# Nanobody substitutions at the interface with a DUF1488 family protein

The target was a DUF1488 family protein from Paraburkholderia domus, possibly a single domain of it. The binder was a 120-residue nanobody (VHH).

Target sequence: MDVVDFAAGVSSDGSAIAFRLSGRIGDAECAITREALEVHFWLPVGADASRMLRTFADGRNRIVAVAERKMRARPGQPVRLNSHDFGAKR

Starting nanobody: QVQLQESGGGLVQAGGSLRLSCAASGSISEIPPMGWYRQAPGKEREQVAGIASDGYTNYADSVKGRFTISRDNDTVYLQMNSLKPEDTAVYYCAARQLDRGDGGGWYEYWGQGTQVTVSS

Predicted structure:
Amino acid sequence: MDVVDFAAGVSSDGSAIAFRLSGRIGDAECAITREALEVHFWLPVGADASRMLRTFADGRNRIVAVAERKMRARPGQPVRLNSHDFGAKR
Amino acid sequence: QVQLQESGGGLVQAGGSLRLSCAASGSISEIPPMGWYRQAPGKEREQVAGIASDGYTNYADSVKGRFTISRDNDTVYLQMNSLKPEDTAVYYCAARQLDRGDGGGWYEYWGQGTQVTVSS
Repeated sequence: MDVVDFAAGVSSDGSAIAFRLSGRIGDAECAITREALEVHFWLPVGADASRMLRTFADGRNRIVAVAERKMRARPGQPVRLNSHDFGAKR
Repeated sequence: QVQLQESGGGLVQAGGSLRLSCAASGSISEIPPMGWYRQAPGKEREQVAGIASDGYTNYADSVKGRFTISRDNDTVYLQMNSLKPEDTAVYYCAARQLDRGDGGGWYEYWGQGTQVTVSS
């Protein structure tokens, strides 16, 4: 699965980045929340859309990996990645 | 209720190295994302490096290739090589703890800071 090159965009209220995954088992509509980018990818608080997209691009491989796991767990559903999707237990 | 204790700051000549440490303690049920910030006099605090719970790292462009963040359990390290006078600042450790509520928010905890001074 991979992000379609031009599909990532910041939502109108700035709360998330929407993107699409494309692959053998089909396409999935995905989003990652601003909070997940802040906590796990060091997006500065209050950052503008351009900085959000850069942070997303820098973390693309990790974001796609998490999204693919979530998509496989719930096939056919939109994938929403929040701050809890990137945590690790001791 | 996370406490952070920084160490390792000091005075060093340009081109030298320092290793900062930050030990996290308190009510920690998950491995927290942690990072380093710095603030020079008259400037805004800026992110230097971060390490996520799963090991993902991020660096400011100004320190890439010279600084390395790493983690051993609840202690995070910042290895600073090829130091420049521009790196002079108070360095702060920070940790992020997820709010367990349904909103997905988070809290941030800060250390007291440790001074790094790089002489020319």

The target site comprised helical residues (E35, E38 to F41, R51, D58, G59, R62) and loop residues (W42 to V45, S83, H84, G87, A88). Numbering is sequential along each chain, without an antibody scheme. All structures and binding effects were model predictions, which experiments might not reproduce. Substitutions were made in the nanobody, and each variant was compared with its parent, the best design up to that point.

## 1. I31->V/G103->R

The predicted effect of I31->V/G103->R was neutral, and the parent was kept. In CDR1, I31 had formed a backbone hydrogen bond with target A88 and lain against K89 and R90; the shorter valine retained only R90. In CDR3, G103 had grazed target E35, but arginine found no stable partner.

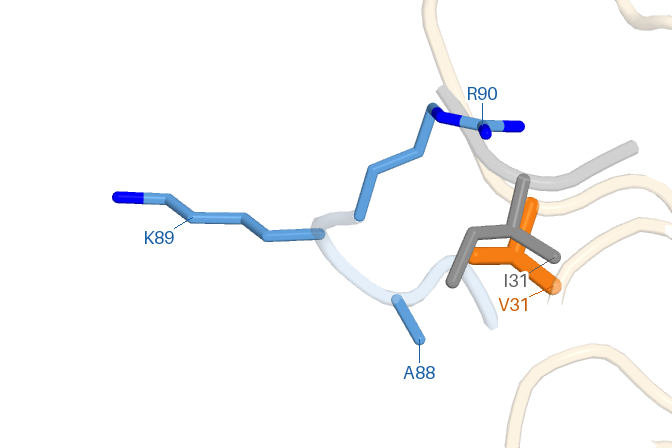
I31->V near target A88, K89 and R90, with the old side chain gray, the new one orange and target residues blue. The close-ups each come from a single predicted structure, whose polar contacts are dashed; the text counts only contacts that most of the models share.

## 2. I51->P/R96->Y

I51->P/R96->Y was computed to be unfavorable, with no reliable binding pose. CDR3 residue R96 had hydrogen-bonded to the target's E38 backbone and rested on V39, whereas I51 in CDR2 only brushed W42. Tyrosine may have lacked arginine's flexible reach, or proline may have distorted the strand.

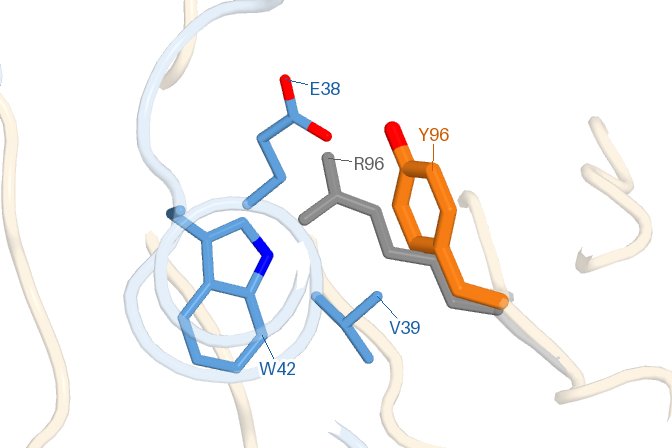
R96->Y, overlaid on the parent's pose, with target E38, V39 and W42.

## 3. Q97->L/R100->S

For Q97->L/R100->S, the predicted effect was negative. Neither CDR3 residue had engaged the target consistently, so lost contacts did not explain why the variant's placement became uncertain.

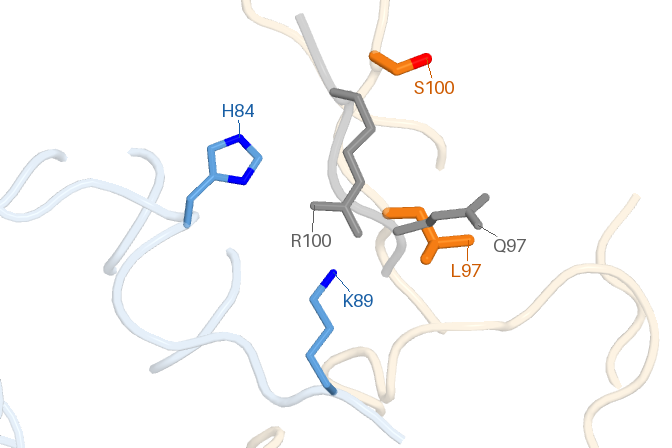
Q97->L/R100->S, overlaid on the parent's pose, with target H84 and K89.

## 4. I28->L/Y56->W

I28->L/Y56->W had a strongly positive predicted effect and became the parent. Y56 in CDR2 had lain against target F41 and G59; tryptophan also reached W42 and R62. In CDR1, L28 kept the backbone hydrogen bond to target R90 but lost the packing there, while binder I31 gained packing on A88. The broader indole ring plausibly suited this aromatic and arginine-lined surface, although neither substitution was tested alone.

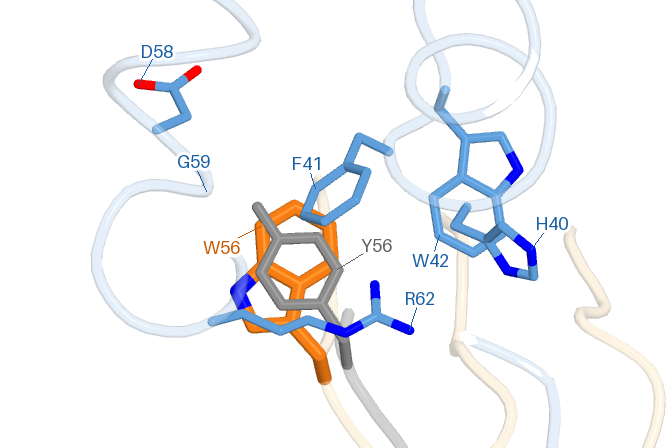
Y56->W with target F41, W42, G59 and R62.

## 5. R100->P

R100->P was computed to be highly unfavorable and yielded no dependable pose. R100 had no lasting target contact, so any explanation was indirect, perhaps involving how proline shaped CDR3 in this particular sequence.

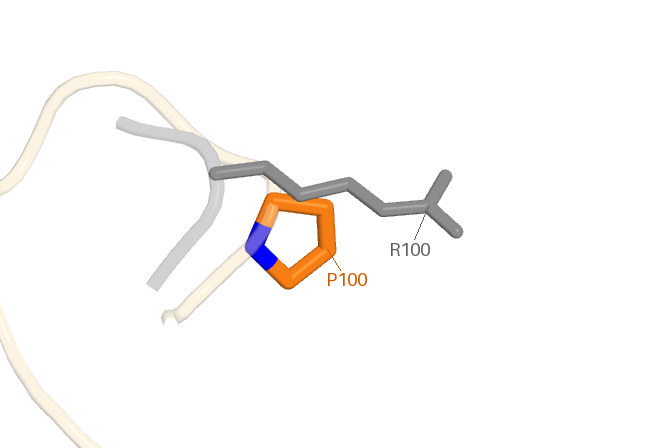
R100->P, overlaid on the parent's pose, with no target residue close enough to draw.

## 6. P33->I/R96->A

A large negative effect was predicted for P33->I/R96->A, which could not be placed with confidence. P33 in CDR1 had rested on target W42, and R96 had hydrogen-bonded to the backbone of E38 and V39. Alanine's methyl group could not supply those bonds, a likely but unisolated cause.

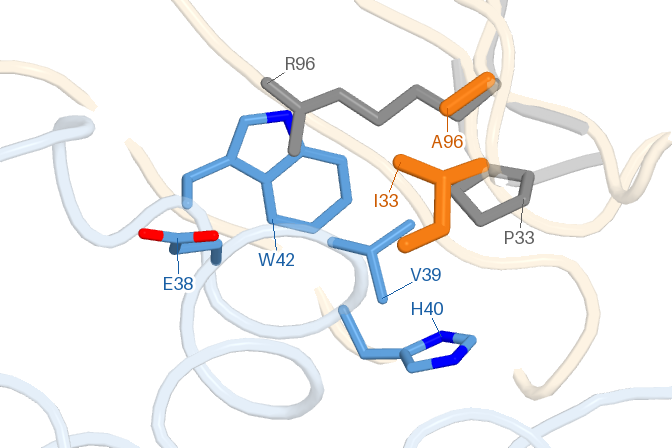
P33->I/R96->A, overlaid on the parent's pose, with target E38, V39, H40 and W42.

## 7. G50->I/G104->P

G50->I/G104->P was computed to be very unfavorable, leaving the pose unresolved. G50 in CDR2 had just grazed target W42, and the G104 backbone in CDR3 had hydrogen-bonded to S83. Isoleucine may have crowded W42, while proline, rigid and lacking an amide hydrogen, may have disrupted the S83 bond.

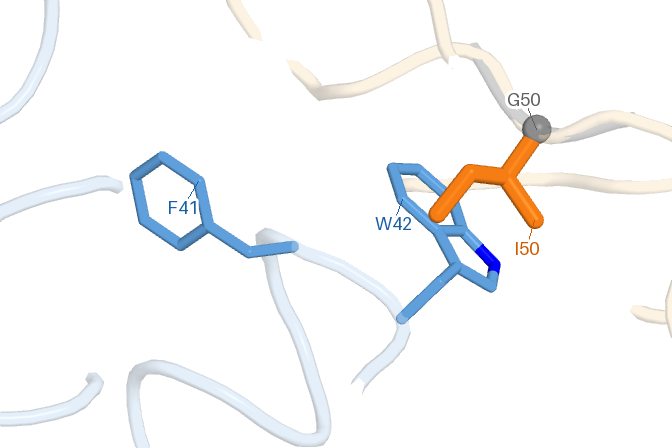
G50->I, overlaid on the parent's pose, with target F41 and W42.

## 8. Q97->L

On its own, Q97->L had a negative predicted effect. Neither glutamine nor leucine held a target contact, leaving the result unexplained by the interface, though consistent with variant 3.

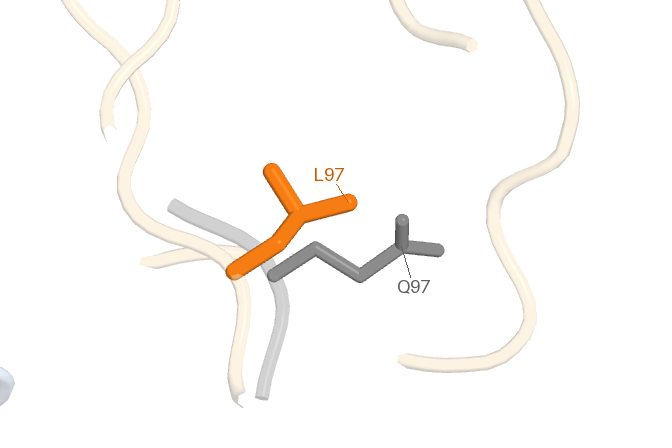
Q97->L, with no target residue close enough to draw.

## 9. I31->G/R96->H

The predicted effect of I31->G/R96->H was strongly negative, and no trustworthy pose emerged. Glycine removed the side chain that had lain along target A88, K89 and R90. Histidine was probably too short to reproduce R96's bonds to the E38 and V39 backbone. Either loss could have contributed.

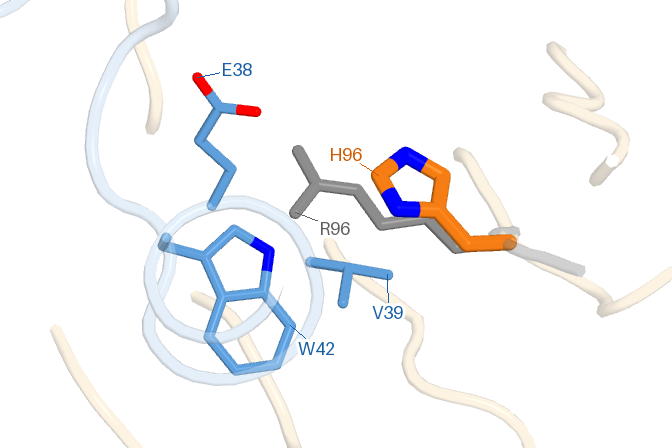
R96->H, overlaid on the parent's pose, with target E38, V39 and W42.

## 10. L28->Q/W56->F

L28->Q/W56->F was computed to be markedly unfavorable, with an uncertain pose. L28 had bonded to target R90 through its backbone, which glutamine could in principle also do. The smaller phenylalanine may have covered less of W56's patch on F41, W42, G59 and R62, but the two effects were not separated.

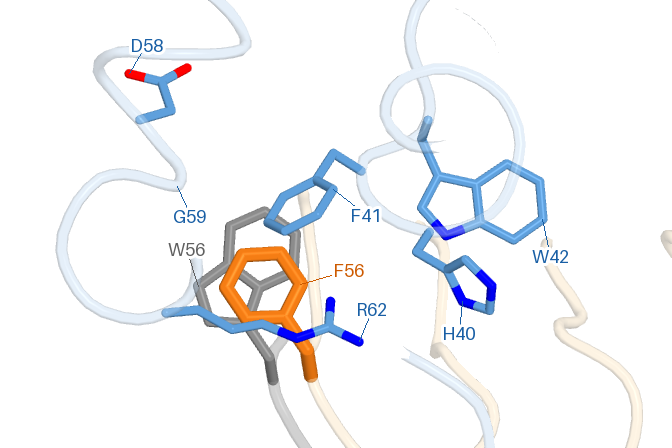
W56->F with target F41, W42, G59 and R62.

## 11. I31->F

For I31->F, the predicted effect was large and negative. Phenylalanine only skimmed target A88, losing isoleucine's backbone bond there and its packing along A88 to R90. Binder P33 gained contact with V39, but A52 left W42 and framework D74 lost its salt bridge to R90. The bulky ring seemingly fitted poorly and shifted the binder.

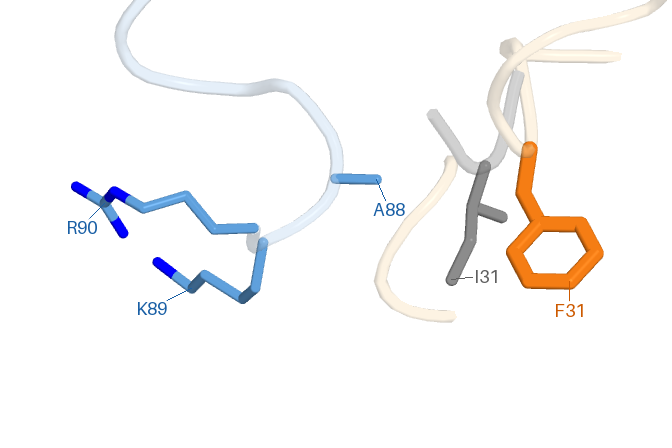
I31->F with target A88, K89 and R90.

## 12. S53->Y/W56->K

S53->Y/W56->K was computed to be highly unfavorable and lacked a credible pose. S53 in CDR2 had lightly touched target F86 and A88, where tyrosine may have been too large. Lysine replaced W56's flat ring with a positive charge near target R62, another possible cost.

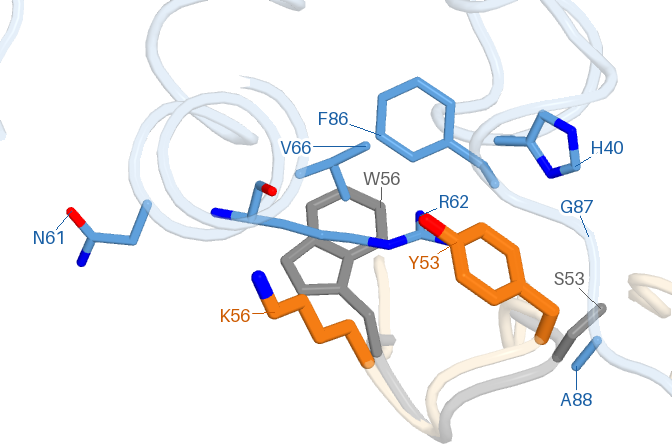
S53->Y/W56->K, overlaid on the parent's pose, with target H40, R62, F86 and A88.

## 13. R100->P/Y107->S

The predicted effect of R100->P/Y107->S was positive, and this variant became the parent. Neither CDR3 position held a target contact before or after. Because R100->P alone had been very unfavorable in the same parent, Y107->S made the difference alongside proline, possibly through loop shape; it was not tested by itself.

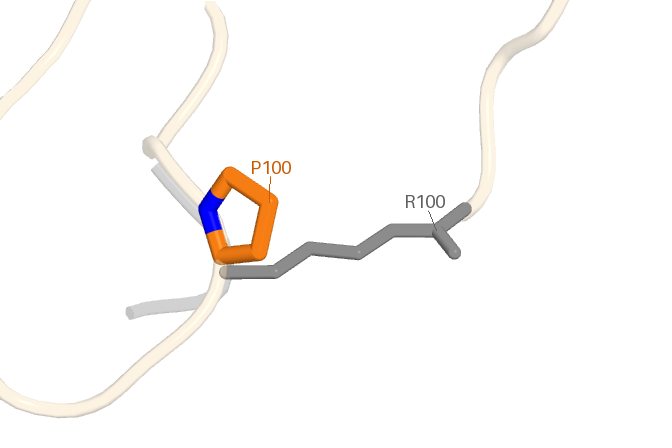
R100->P, with no target residue close enough to draw.

## 14. W56->Y/R96->K

W56->Y/R96->K had a strongly negative predicted effect. Tyrosine kept contact with target F41, W42 and R62 but lost G59. Lysine still lay on V39 and bonded to the E38 backbone, but lost the bond to V39. Binder S53 gained contact with G87, while E30 left A88 and P33 left W42. Both smaller side chains thus engaged less of the target, and either may have mattered.

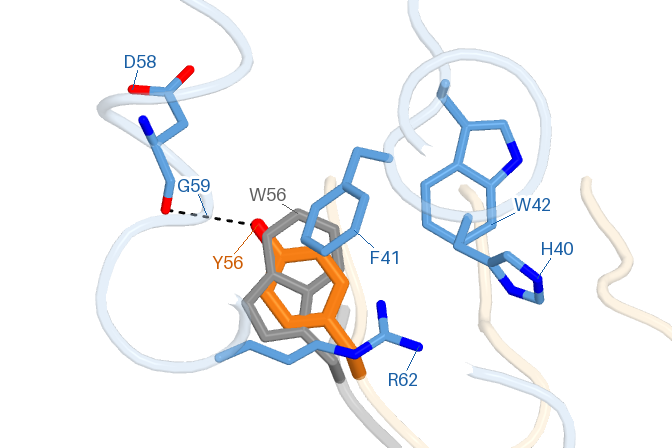
W56->Y with target F41, W42, G59 and R62.

## 15. P33->F

P33->F was computed to be favorable and was carried forward. Proline had touched only target W42; phenylalanine lay against both H40 and W42, probably benefiting from their aromatic rings. The interface also rearranged: binder P32 met V39 and H40, and framework Y37 hydrogen-bonded to W42. Meanwhile, binder I31 lost its backbone bond to A88, and A52 and W56 moved off W42.

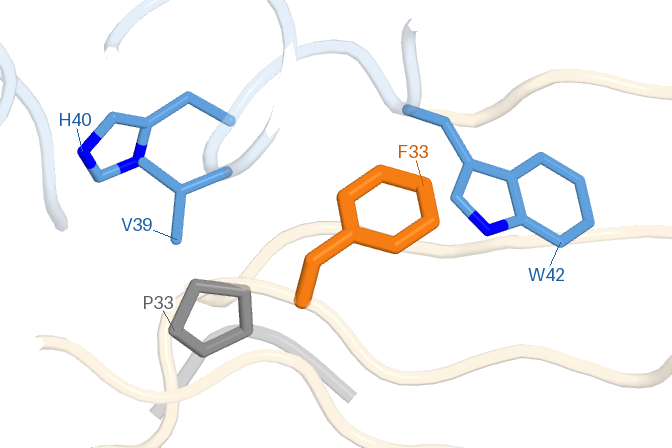
P33->F with target V39, H40 and W42.

## 16. G103->S

G103->S left predicted binding essentially unchanged, so the parent was retained. Glycine's backbone hydrogen bond to target H84 disappeared and serine made no lasting contact, suggesting that this bond contributed little.

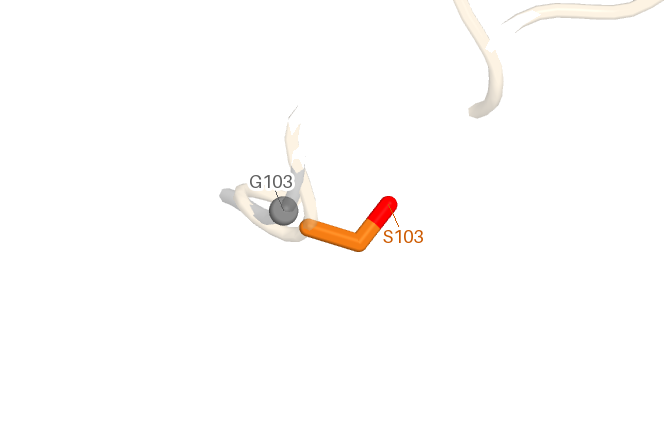
G103->S, with no target residue close enough to draw.

## 17. R96->K

The single substitution R96->K was computed to be very unfavorable. Arginine had bonded to the backbone of target E38 and L43 and lain against V39 and W42. Lysine kept only E38 and V39, although binder L98 gained contact with H84. Since the charge was conserved, arginine's flat guanidinium group, able to bridge backbone carbonyls, was probably what this position needed.

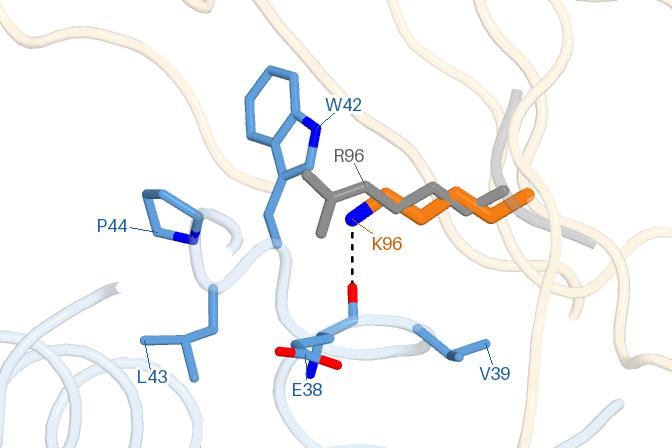
R96->K with target E38, V39, W42 and L43.

## 18. A52->Q/W106->L

For A52->Q/W106->L, a large negative effect was predicted, without a reliable pose. W106 in CDR3 had hydrogen-bonded to target E38 and covered E38, V39 and V45; leucine offered less surface and no side-chain donor. A52 in CDR2 had grazed target H40 and R62, so crowding by glutamine was also possible.

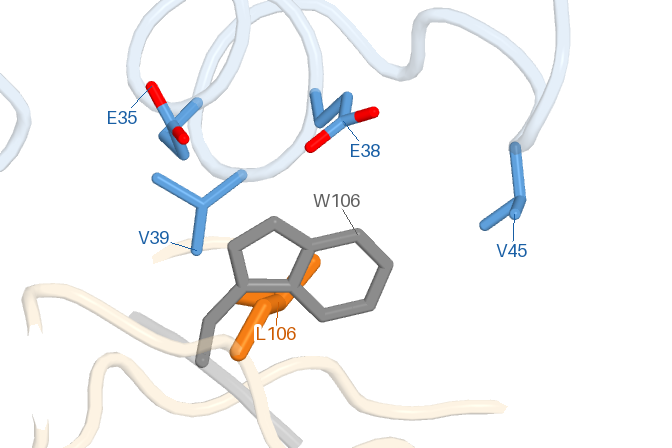
W106->L, overlaid on the parent's pose, with target E38, V39 and V45.

## 19. D54->T/R96->K

D54->T/R96->K was computed to be strongly unfavorable, and its placement was uncertain. Neutral threonine could not preserve the salt bridge from D54 in CDR2 to target R62. However, R96->K had been very unfavorable alone, so the cost of changing D54 remained unknown.

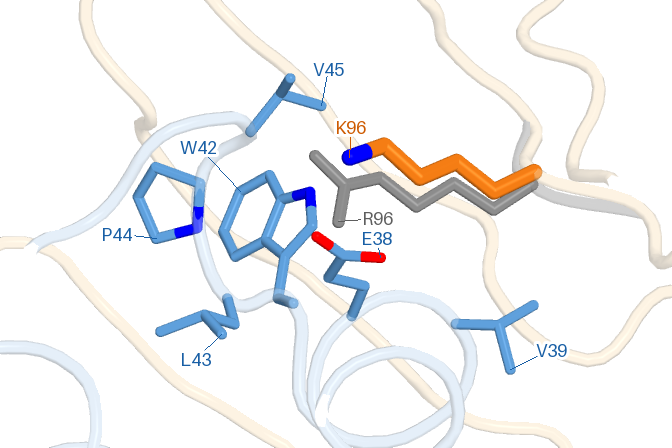
R96->K, overlaid on the parent's pose, with target E38, V39, W42 and L43.

## Best design and target preferences

Variant 15 was the best design overall, carrying I28->L/P33->F/Y56->W/R100->P/Y107->S. Its interface was modelled with confidence, and the combined predicted effect relative to the start was strongly positive.

Final nanobody: QVQLQESGGGLVQAGGSLRLSCAASGSLSEIPFMGWYRQAPGKEREQVAGIASDGWTNYADSVKGRFTISRDNDTVYLQMNSLKPEDTAVYYCAARQLDPGDGGGWSEYWGQGTQVTVSS

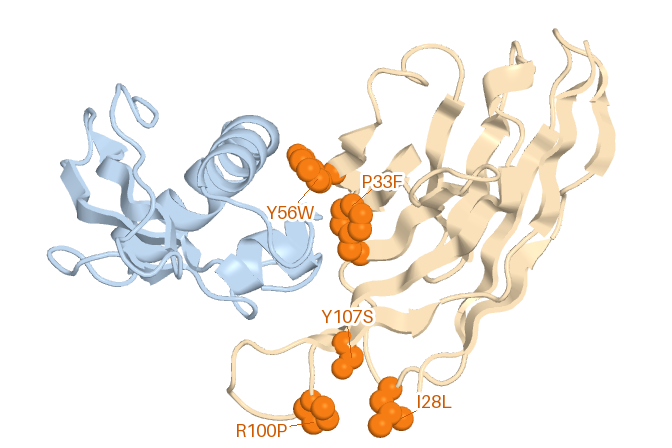
The final complex, with the target pale blue, the binder pale orange and side chains differing from the start as orange spheres.

The predictions favored a binder that surrounded the target's E38 to V45 stretch with aromatic rings and hydrogen bonds to its backbone. Arginine at binder position 96 was the clearest preference, bridging E38 and L43; even lysine was unfavorable. Phenylalanine at 33 suited target H40 and W42, with framework Y37 and Q47 also bonding to W42. Tryptophan at 56 covered target F41, D58, G59 and R62, beside the D54 salt bridge, while W106 engaged E38, V39 and V45, and L98 met V39 and S83. Support for W56, D54 and W106 came only from contacts and paired substitutions.

The predictions argued against replacing R96, shrinking either tryptophan, or introducing phenylalanine at 31 or leucine at 97. Filling the glycine positions 50 and 104 together was also unfavorable, whereas position 103 tolerated change. CDR3 residues away from the target mattered too: proline at 100 was favored only in combination with serine at 107.